Changing a nanobody against an Enterococcus DeoR/GlpR regulator

The target is a DeoR/GlpR transcriptional regulator from Enterococcus, possibly a single domain of it.

Target sequence: MALGLAGFSVDKVILGTTSFDKNYGHSTPNYETAEMKKSLINISRIKIVLCESSKINQRSFKQFAAPDECDYLITDSHITQEQKAELDGLRVNLLIA

Starting nanobody (VHH), numbered sequentially along the chain: EVQLVESGGGLVQPGGSLRLSCAASGSISSIDYQAWYRQAPGKGRELVAGIDSSGKTDYADSVKGRFTISRDNAKNTLYLQMNSLRPEDTAVYYCAFIREDLPLLLDYVYWGQGTLVTVSS

Here is the predicted structure of the unmutated complex.
Amino acid sequence: MALGLAGFSVDKVILGTTSFDKNYGHSTPNYETAEMKKSLINISRIKIVLCESSKINQRSFKQFAAPDECDYLITDSHITQEQKAELDGLRVNLLIA
Amino acid sequence: EVQLVESGGGLVQPGGSLRLSCAASGSISSIDYQAWYRQAPGKGRELVAGIDSSGKTDYADSVKGRFTISRDNAKNTLYLQMNSLRPEDTAVYYCAFIREDLPLLLDYVYWGQGTLVTVSS
């Protein structure tokens, strides 16, 4: 998958995540899924991740994006002040839907 | 709807063993990944073991060689055999079933309520 996308570019990608951790970034359990998402991020100008608040402060096996790599993180209204603090200092634009 | 119920947690001495079970009910035919996560006090939740739809397993480095994930498809039950337990394995263990919607690039996670494992002398 990763090599198959070389030489393409897209304007925006919107993708989900299984886990986000302030030190590890976005991750998923499945290697193939992680490589596909990493490849899509690498060819995209604007990177948007949909991350339910329940997935913040959580780590799975395979990183697909570093903590500051994506431009926007969109979450839900159940995000706590403690979870917002996880995102403080990162260059990620937090949007609460 | 997927419903998950964990059992098998408890108090165990260092070096001991426990077997966790996760009974699943509901619409489980679309699940791509079944996993055990754990959350120690004051820490984030971490994936410790997973098994995909083809039966391929993977483990966190901290538990490799000590923990074994397995499942019984006839009983819709996921297991975690935990051997050579250490105090740092103390955590609430959560069963998770994950559906990956690759066309939409979305991930749906169903959680159990957790089962406490305490490893202390």
């Amino acid at each position: 998958m990763a090599l198959g996308l070389a030489g393409f570019s897209v304007d925006k990608v919107i993708l989900g995540t299984t886990s986000f951790d302030k030190n590890y970034g976005h991750s998923t359990p499945n290697y193939e899924t992680a490589e596909m998402k990493k490849s899509l991020i690498n060819i995209s100008r604007i990177k948007i991740v949909l991350c339910e608040s329940s997935k913040i402060n959580q780590r799975s096996f395979k990183q697909f994006a570093a903590p500051d790599e994506c431009d926007y993180l969109i979450t839900d209204s159940h995000i706590t002040q403690e979870q917002k603090a996880e995102l403080d200092g990162l260059r990620v634009n937090l949007l609460i839907a | 709807e997927v419903q998950l119920v964990e059992s098998g947690g408890g108090l165990v001495q260092p070096g001991g063993s426990l077997r966790l079970s996760c009974a699943a009910s509901g619409s489980i035919s679309s699940i791509d990944y079944q996993a055990w996560y754990r959350q120690a006090p004051g820490k984030g939740r971490e994936l410790v073991a997973g098994i995909d739809s083809s039966g391929k397993t993977d483990y966190a480095d901290s538990v490799k060689g000590r923990f074994t994930i397995s499942r019984d498809n006839a009983k819709n039950t996921l297991y975690l055999q935990m051997n050579s337990l250490r105090p740092e394995d103390t955590a609430v263990y959560y069963c998770a079933f994950i559906r990956e919607d690759l066309p939409l690039l979305l991930d749906y996670v169903y959680w159990g309520q957790g089962t406490l494992v305490t490893v202390s002398s």

All structures here, and all judgments of whether a change strengthens, weakens or preserves binding, are computed rather than measured.

The first variant, Y33F/P103V, leaves the nanobody's predicted affinity about the same. In CDR1, F33 rests against target P29 as the tyrosine does, and position 103 in CDR3 has no lasting contact as either proline or valine. Binder E100 gains a hydrogen bond to target T28. The Y33 hydroxyl appears dispensable here, and the starting nanobody remains the parent sequence.

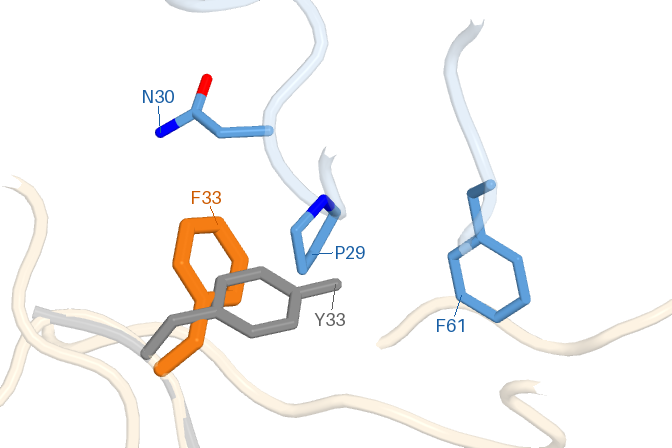
Y33F near target P29, N30 and F61, with the old side chain gray, the new one orange and target residues blue. The close-ups each come from a single predicted structure, whose polar contacts are dashed; the discussion ignores those that don't recur across predictions.

Y33D/L105F is expected to hurt and is dropped. D33 trades the contact with target P29 for a hydrogen bond to target N30. In CDR3, F105 keeps the leucine's contacts with target L15, M36 and L40 and its backbone hydrogen bond to target G16. The cost could come from a charge beside proline or from a bulkier ring in that hydrophobic patch.

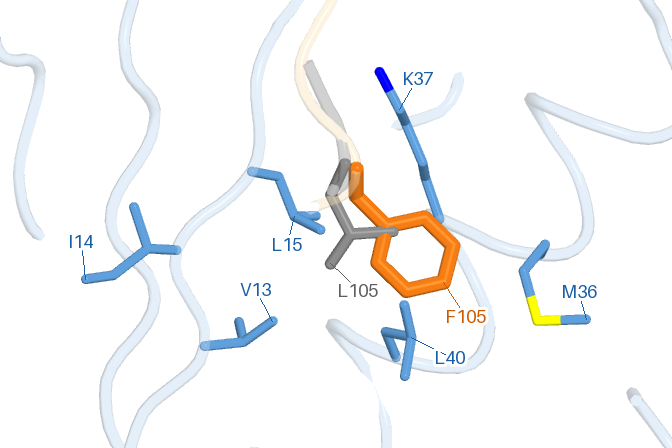
L105F beside target L15, M36 and L40.

With I98R/L106V, both in CDR3, predicted affinity falls sharply. In the parent sequence, I98 lies against target P29, while L106 only grazes target G16 and L50. The variant cannot be placed reliably on the target, so its contacts are unknown. A long, charged arginine may fit poorly at 98, but its effect is not isolated.

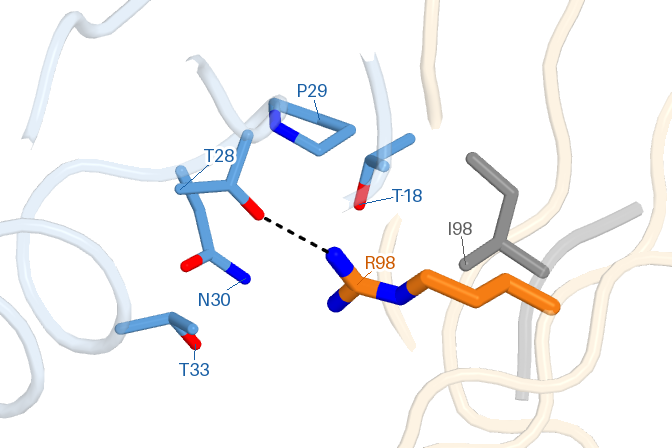
I98R with target T28, P29, N30 and T33.

G50V/Y59F, in CDR2, is expected to help. Glycine hardly reaches target F61, whereas V50 puts a nonpolar side chain against that ring. Position 59 only brushes the same ring before and after, which makes valine the likelier contributor, though neither change is tested alone. Binder Y33 shifts from target P29 to hydrogen-bond with N30, binder I98 also leaves P29, and binder E100 gains a bond to target T28. This variant becomes the parent sequence.

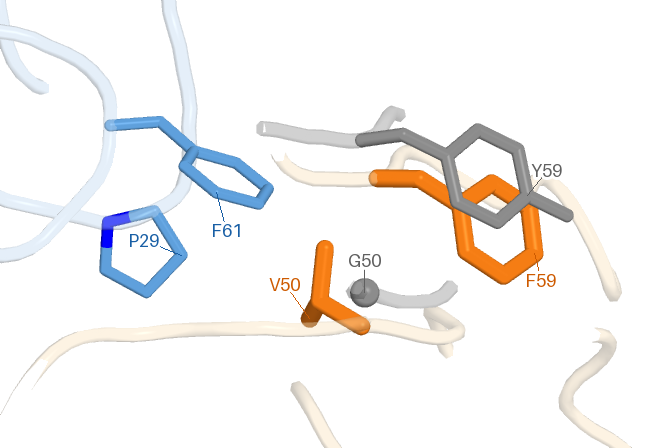
G50V/Y59F near target P29 and F61.

The predicted effect of V50R/L106V is negative. R50 still meets target F61 and adds contact with target P29, including a hydrogen bond to its backbone, while V106 loses the leucine's faint contacts. Extra contacts therefore need not mean improvement. Partly burying a charge may cost more than the new bond returns, or the change at 106 may matter.

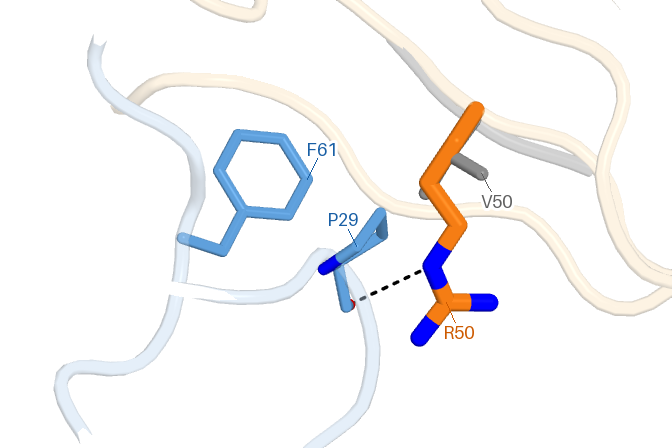
V50R beside target P29 and F61.

L105F/D107N is expected to be a weaker binder. This time F105 loses the hydrophobic patch and the backbone bond to target G16, and merely skims target I14. N107 retains the aspartate's hydrogen bonds with target T17 and K55, but a neutral amide cannot form the salt bridge to target K37. Either CDR3 loss could explain the result.

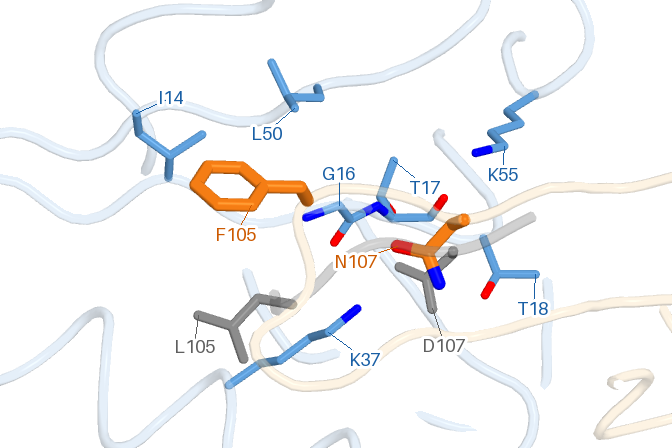
L105F/D107N with target I14, G16, T17, K37 and K55.

L102R/V109L makes little predicted difference, so the parent sequence stands. Both leucine and arginine at 102 sit at the fringe of the interface, near the target helix bearing T33 and M36. Further along CDR3, L109 keeps the valine's contact with target K55 and also reaches T18, without evident benefit.

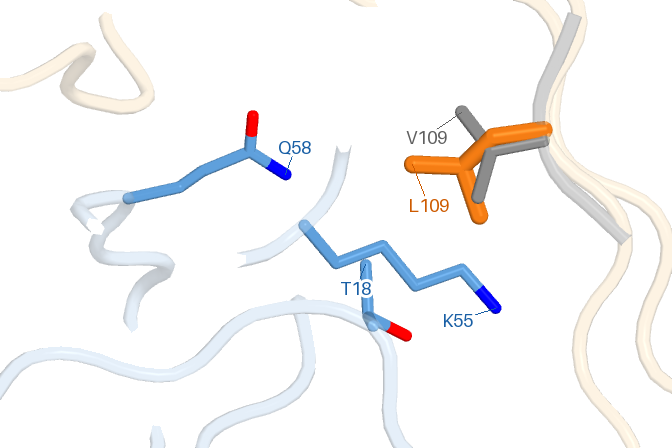
V109L near target T18, K55 and Q58.

For D58E in CDR2, predicted affinity holds steady, and the change is not kept. The longer glutamate stays against target F61 and adds a salt bridge to target K62. Such a pair may gain little if water already solvates both charges well.

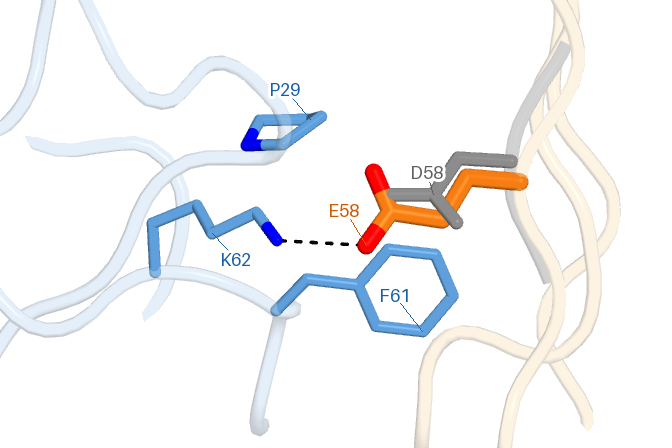
D58E with target P29, F61 and K62.

With E100Y in CDR3, predicted affinity rises. Glutamate hydrogen-bonds to target T28 and T33; tyrosine bonds to T28 and N30 while still lying against T33. Nearby, binder D107 exchanges its bond to the target T17 backbone for bonds to the backbone and side chain of T18. A ring with a polar tip seems to suit this uncharged, polar surface, and may also help seat the rest of the loop. Y100 joins the parent sequence.

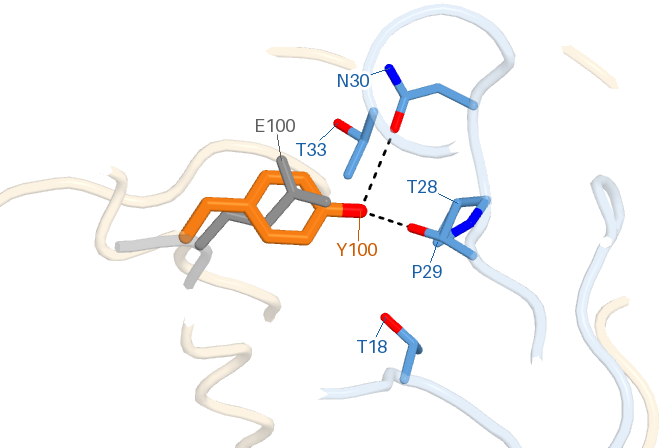
E100Y among target T18, T28, N30 and T33.

Y100F/D107S is expected to hurt badly. F100 still touches target T33 but has no hydroxyl to bond with T28 and N30. S107 keeps hydrogen bonds with target T18 and K55, yet loses the K37 salt bridge, the bond to the T18 backbone and the close fit against T17 and T18. Binder A60 also leaves target F61. Stripping polar contacts from two sites probably explains the large drop, in unknown shares.

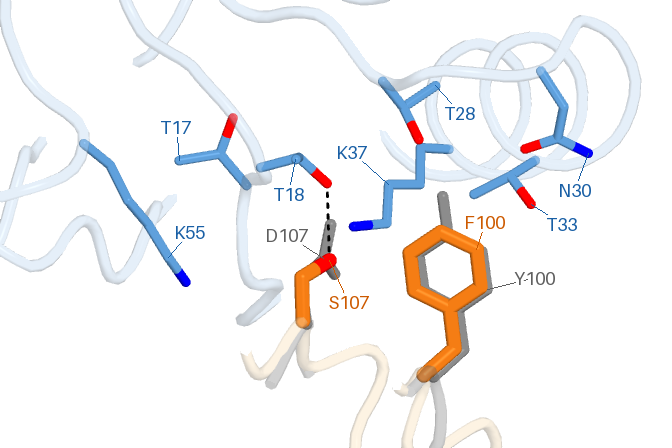
Y100F/D107S with target T18, T28, N30, K37 and K55.

Y33R/D58L has a negative predicted effect. R33 reproduces the tyrosine's contact and hydrogen bond with target N30, and L58 touches target Y31 as well as F61. Binder V50 gains target P29, while the ring of binder Y100 moves its contact from target T33 to N30. These contacts do not clearly explain the decline.

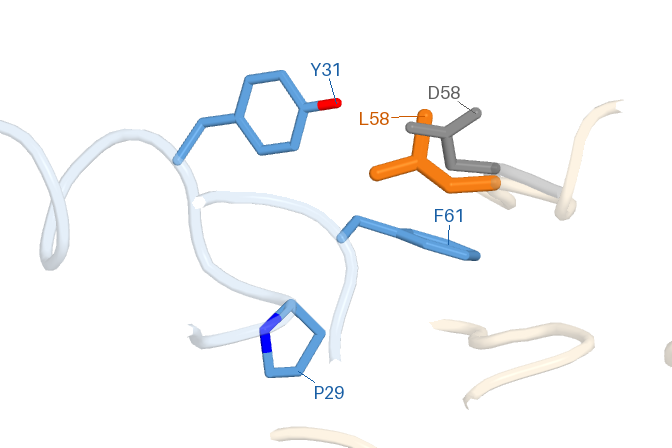
D58L near target P29, Y31 and F61.

Y100P/L105A is expected to be a much weaker binder. Proline keeps none of the tyrosine's contacts. A105 holds the backbone bond to target G16 and still touches L15, but is too short for M36 and L40. Binder Y33 also loses its bond to target N30. Two CDR3 anchors appear to be weakened together, and proline may distort the loop as well.

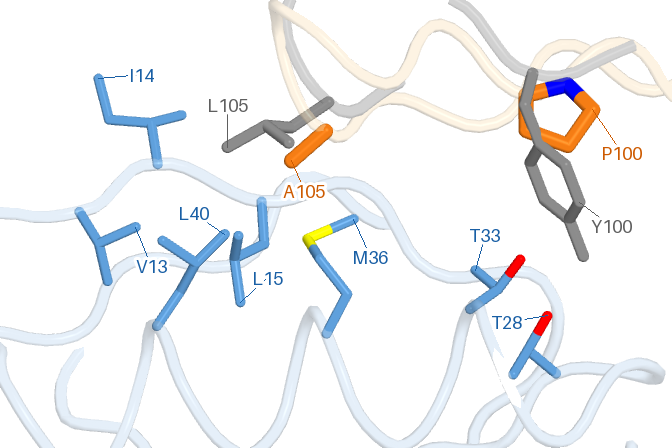
Y100P/L105A with target L15, T28, T33, M36 and L40.

Predicted affinity falls with Y100S alone. Serine makes no stable target contact, and binder D107 slips from target T18 back to its earlier bond with the T17 backbone. A new bond from binder R45 to target Q58 does not compensate. The hydroxyl at 100 apparently needs the length of the ring to reach its partners.

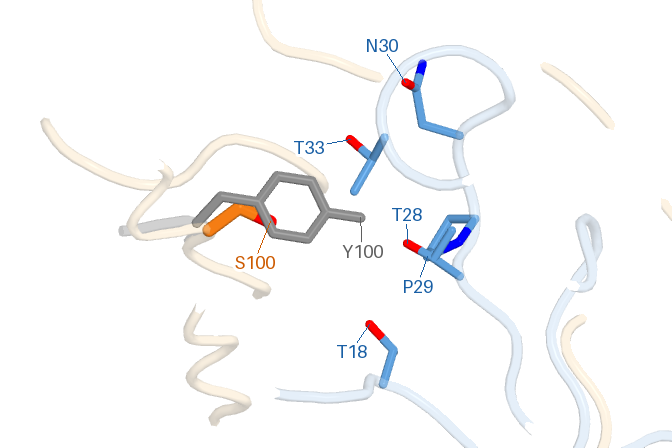
Y100S near target T28, N30 and T33.

Y100K is expected to hurt. Lysine is long enough to hydrogen-bond with target T33, but misses T28 and N30. Binder D107 again gives up its bonds to target T18, and binder A60 loses target F61. Length and polarity seem insufficient without the shape of tyrosine, which stays in the parent sequence.

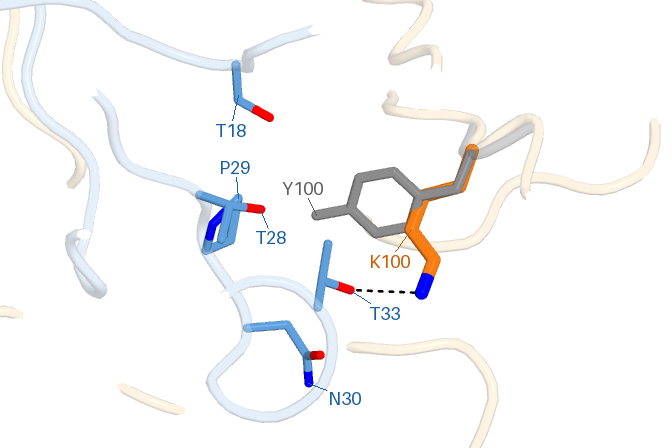
Y100K near target T28, N30 and T33.

The predicted effect of Y33I/V50W is positive. W50 spreads across target P29, N30 and F61 and hydrogen-bonds to the P29 backbone, where valine reaches only F61. I33 gives up target N30 for a nonpolar contact with P29. Binder I98 returns to that proline too, and binder K56 forms a salt bridge with target E32. The smaller residue at 33 may make room for the large ring, so the gain belongs to the pair, and both changes enter the parent sequence.

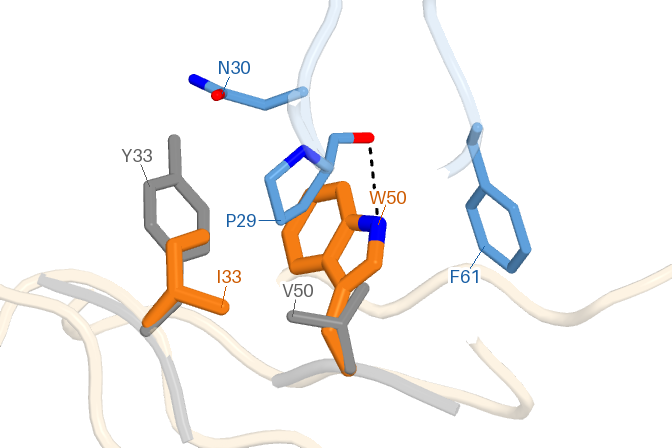
Y33I/V50W beside target P29, N30 and F61.

W50F/F59W is expected to bind about as well as the parent sequence and is not adopted. F50 covers the same target residues without the hydrogen bond, and W59 remains marginal at target F61. Binder I33 adds contact with target N30, and binder R45 gains bonds to target S54 and Q58. Aromatic coverage at 50 may matter more than the tryptophan's bond, although those gains could mask a loss.

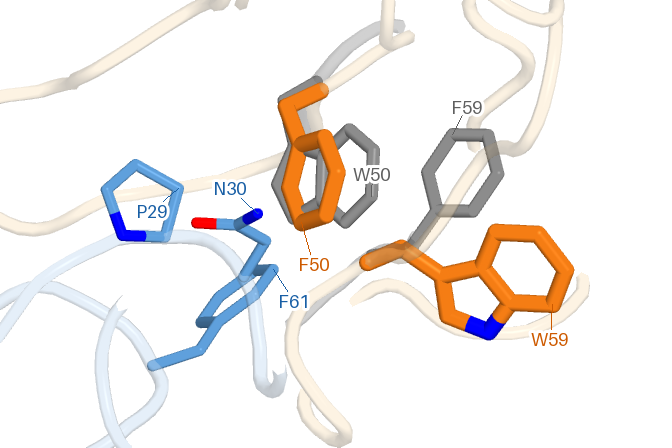
W50F/F59W beside target P29, N30 and F61.

K56M/F59I, in CDR2, is predicted to be roughly neutral and is also left behind. M56 loses the salt bridge to target E32 and finds no replacement, while I59 is as peripheral to target F61 as the phenylalanine. As with D58E, a salt bridge from this loop seems to count for little.

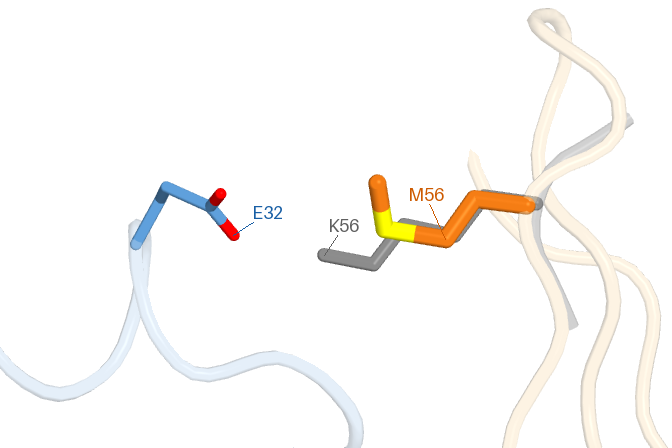
K56M with target E32.

With Y100F/D107L, predicted affinity falls steeply. No dependable model of the complex emerges, so only the old contacts can guide an explanation. Phenylalanine lacks the hydroxyl that bonds to target T28 and N30, and leucine can replace neither the aspartate's bonds to target T18 nor its salt bridge with K37. This agrees with Y100F/D107S, again without separating the positions.

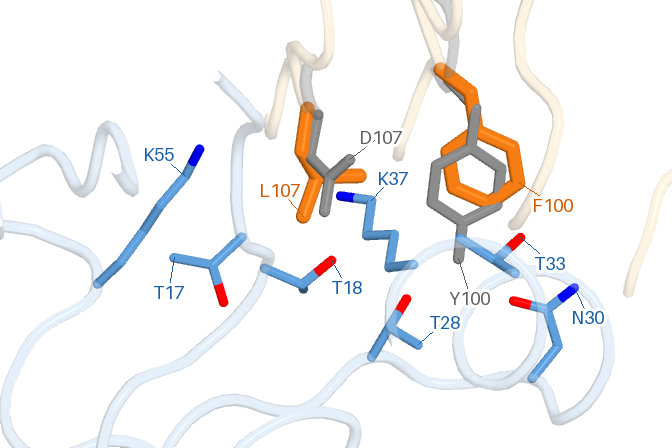
Y100F/D107L laid onto the pose of the parent sequence, with target T18, T28, N30 and K37.

W50G/Y100R has a strongly negative predicted effect. Glycine gives up target P29 and N30 and scarcely reaches F61. R100, much like lysine, bonds to target T33 in place of T28 and N30. Binder A60 and L102 lose target F61 and M36 respectively, and binder D107 loses its bond to the target T18 backbone. Removing both rings probably loosens the fit well beyond the changed positions.

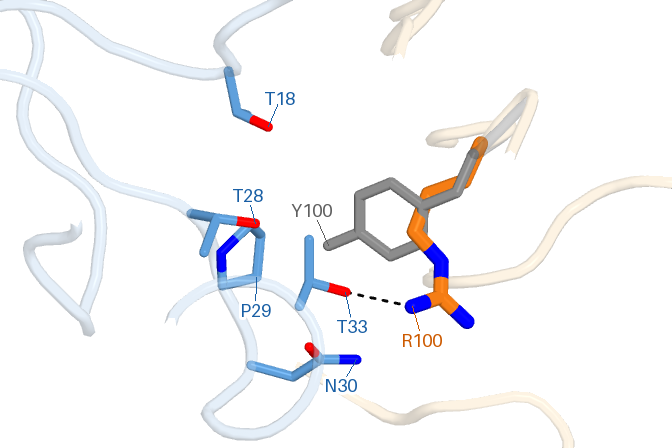
Y100R near target T28, N30 and T33.

The best design overall is Y33I/G50W/Y59F/E100Y relative to the starting nanobody, and it is expected to be a much stronger binder, with a confidently modelled interface.

Final sequence: EVQLVESGGGLVQPGGSLRLSCAASGSISSIDIQAWYRQAPGKGRELVAWIDSSGKTDFADSVKGRFTISRDNAKNTLYLQMNSLRPEDTAVYYCAFIRYDLPLLLDYVYWGQGTLVTVSS

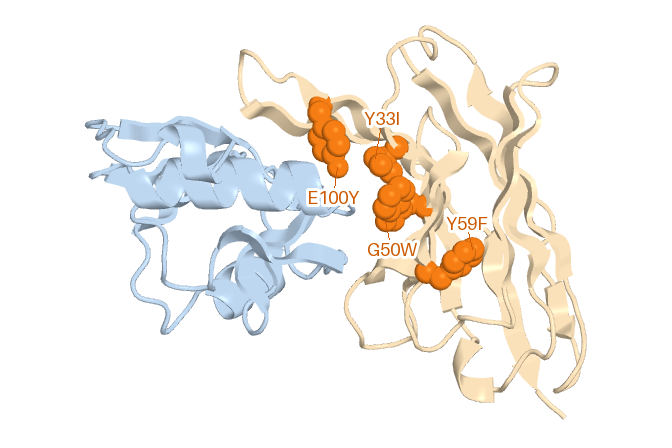
The whole final complex, with the target pale blue, the binder pale orange and the side chains that differ from the start as orange spheres.

The predictions favor a binder that covers target P29, N30 and F61 with mostly nonpolar side chains: tryptophan or phenylalanine at 50, accompanied by isoleucines at 33 and 98. In CDR3 they favor tyrosine at 100, reaching target T28 and N30, and this is the preference best supported by single changes. Paired changes also point to leucine at 105 for the patch of target L15, M36 and L40, and to aspartate at 107 for target T18 and K37. Binder framework residues Y37, R45, L47 and W111 meet the target stretch from N57 to F61, though their importance is untested.

The predictions disfavor short or positively charged residues at 100. With the caution due to paired changes, they also argue against glycine or arginine at 50, charge at 33, arginine at 98, alanine or phenylalanine at 105, and loss of the carboxylate at 107. Binder positions 56, 59, 102, 103 and 109 appear more tolerant, and salt bridges to target E32 or K62 bring little predicted benefit.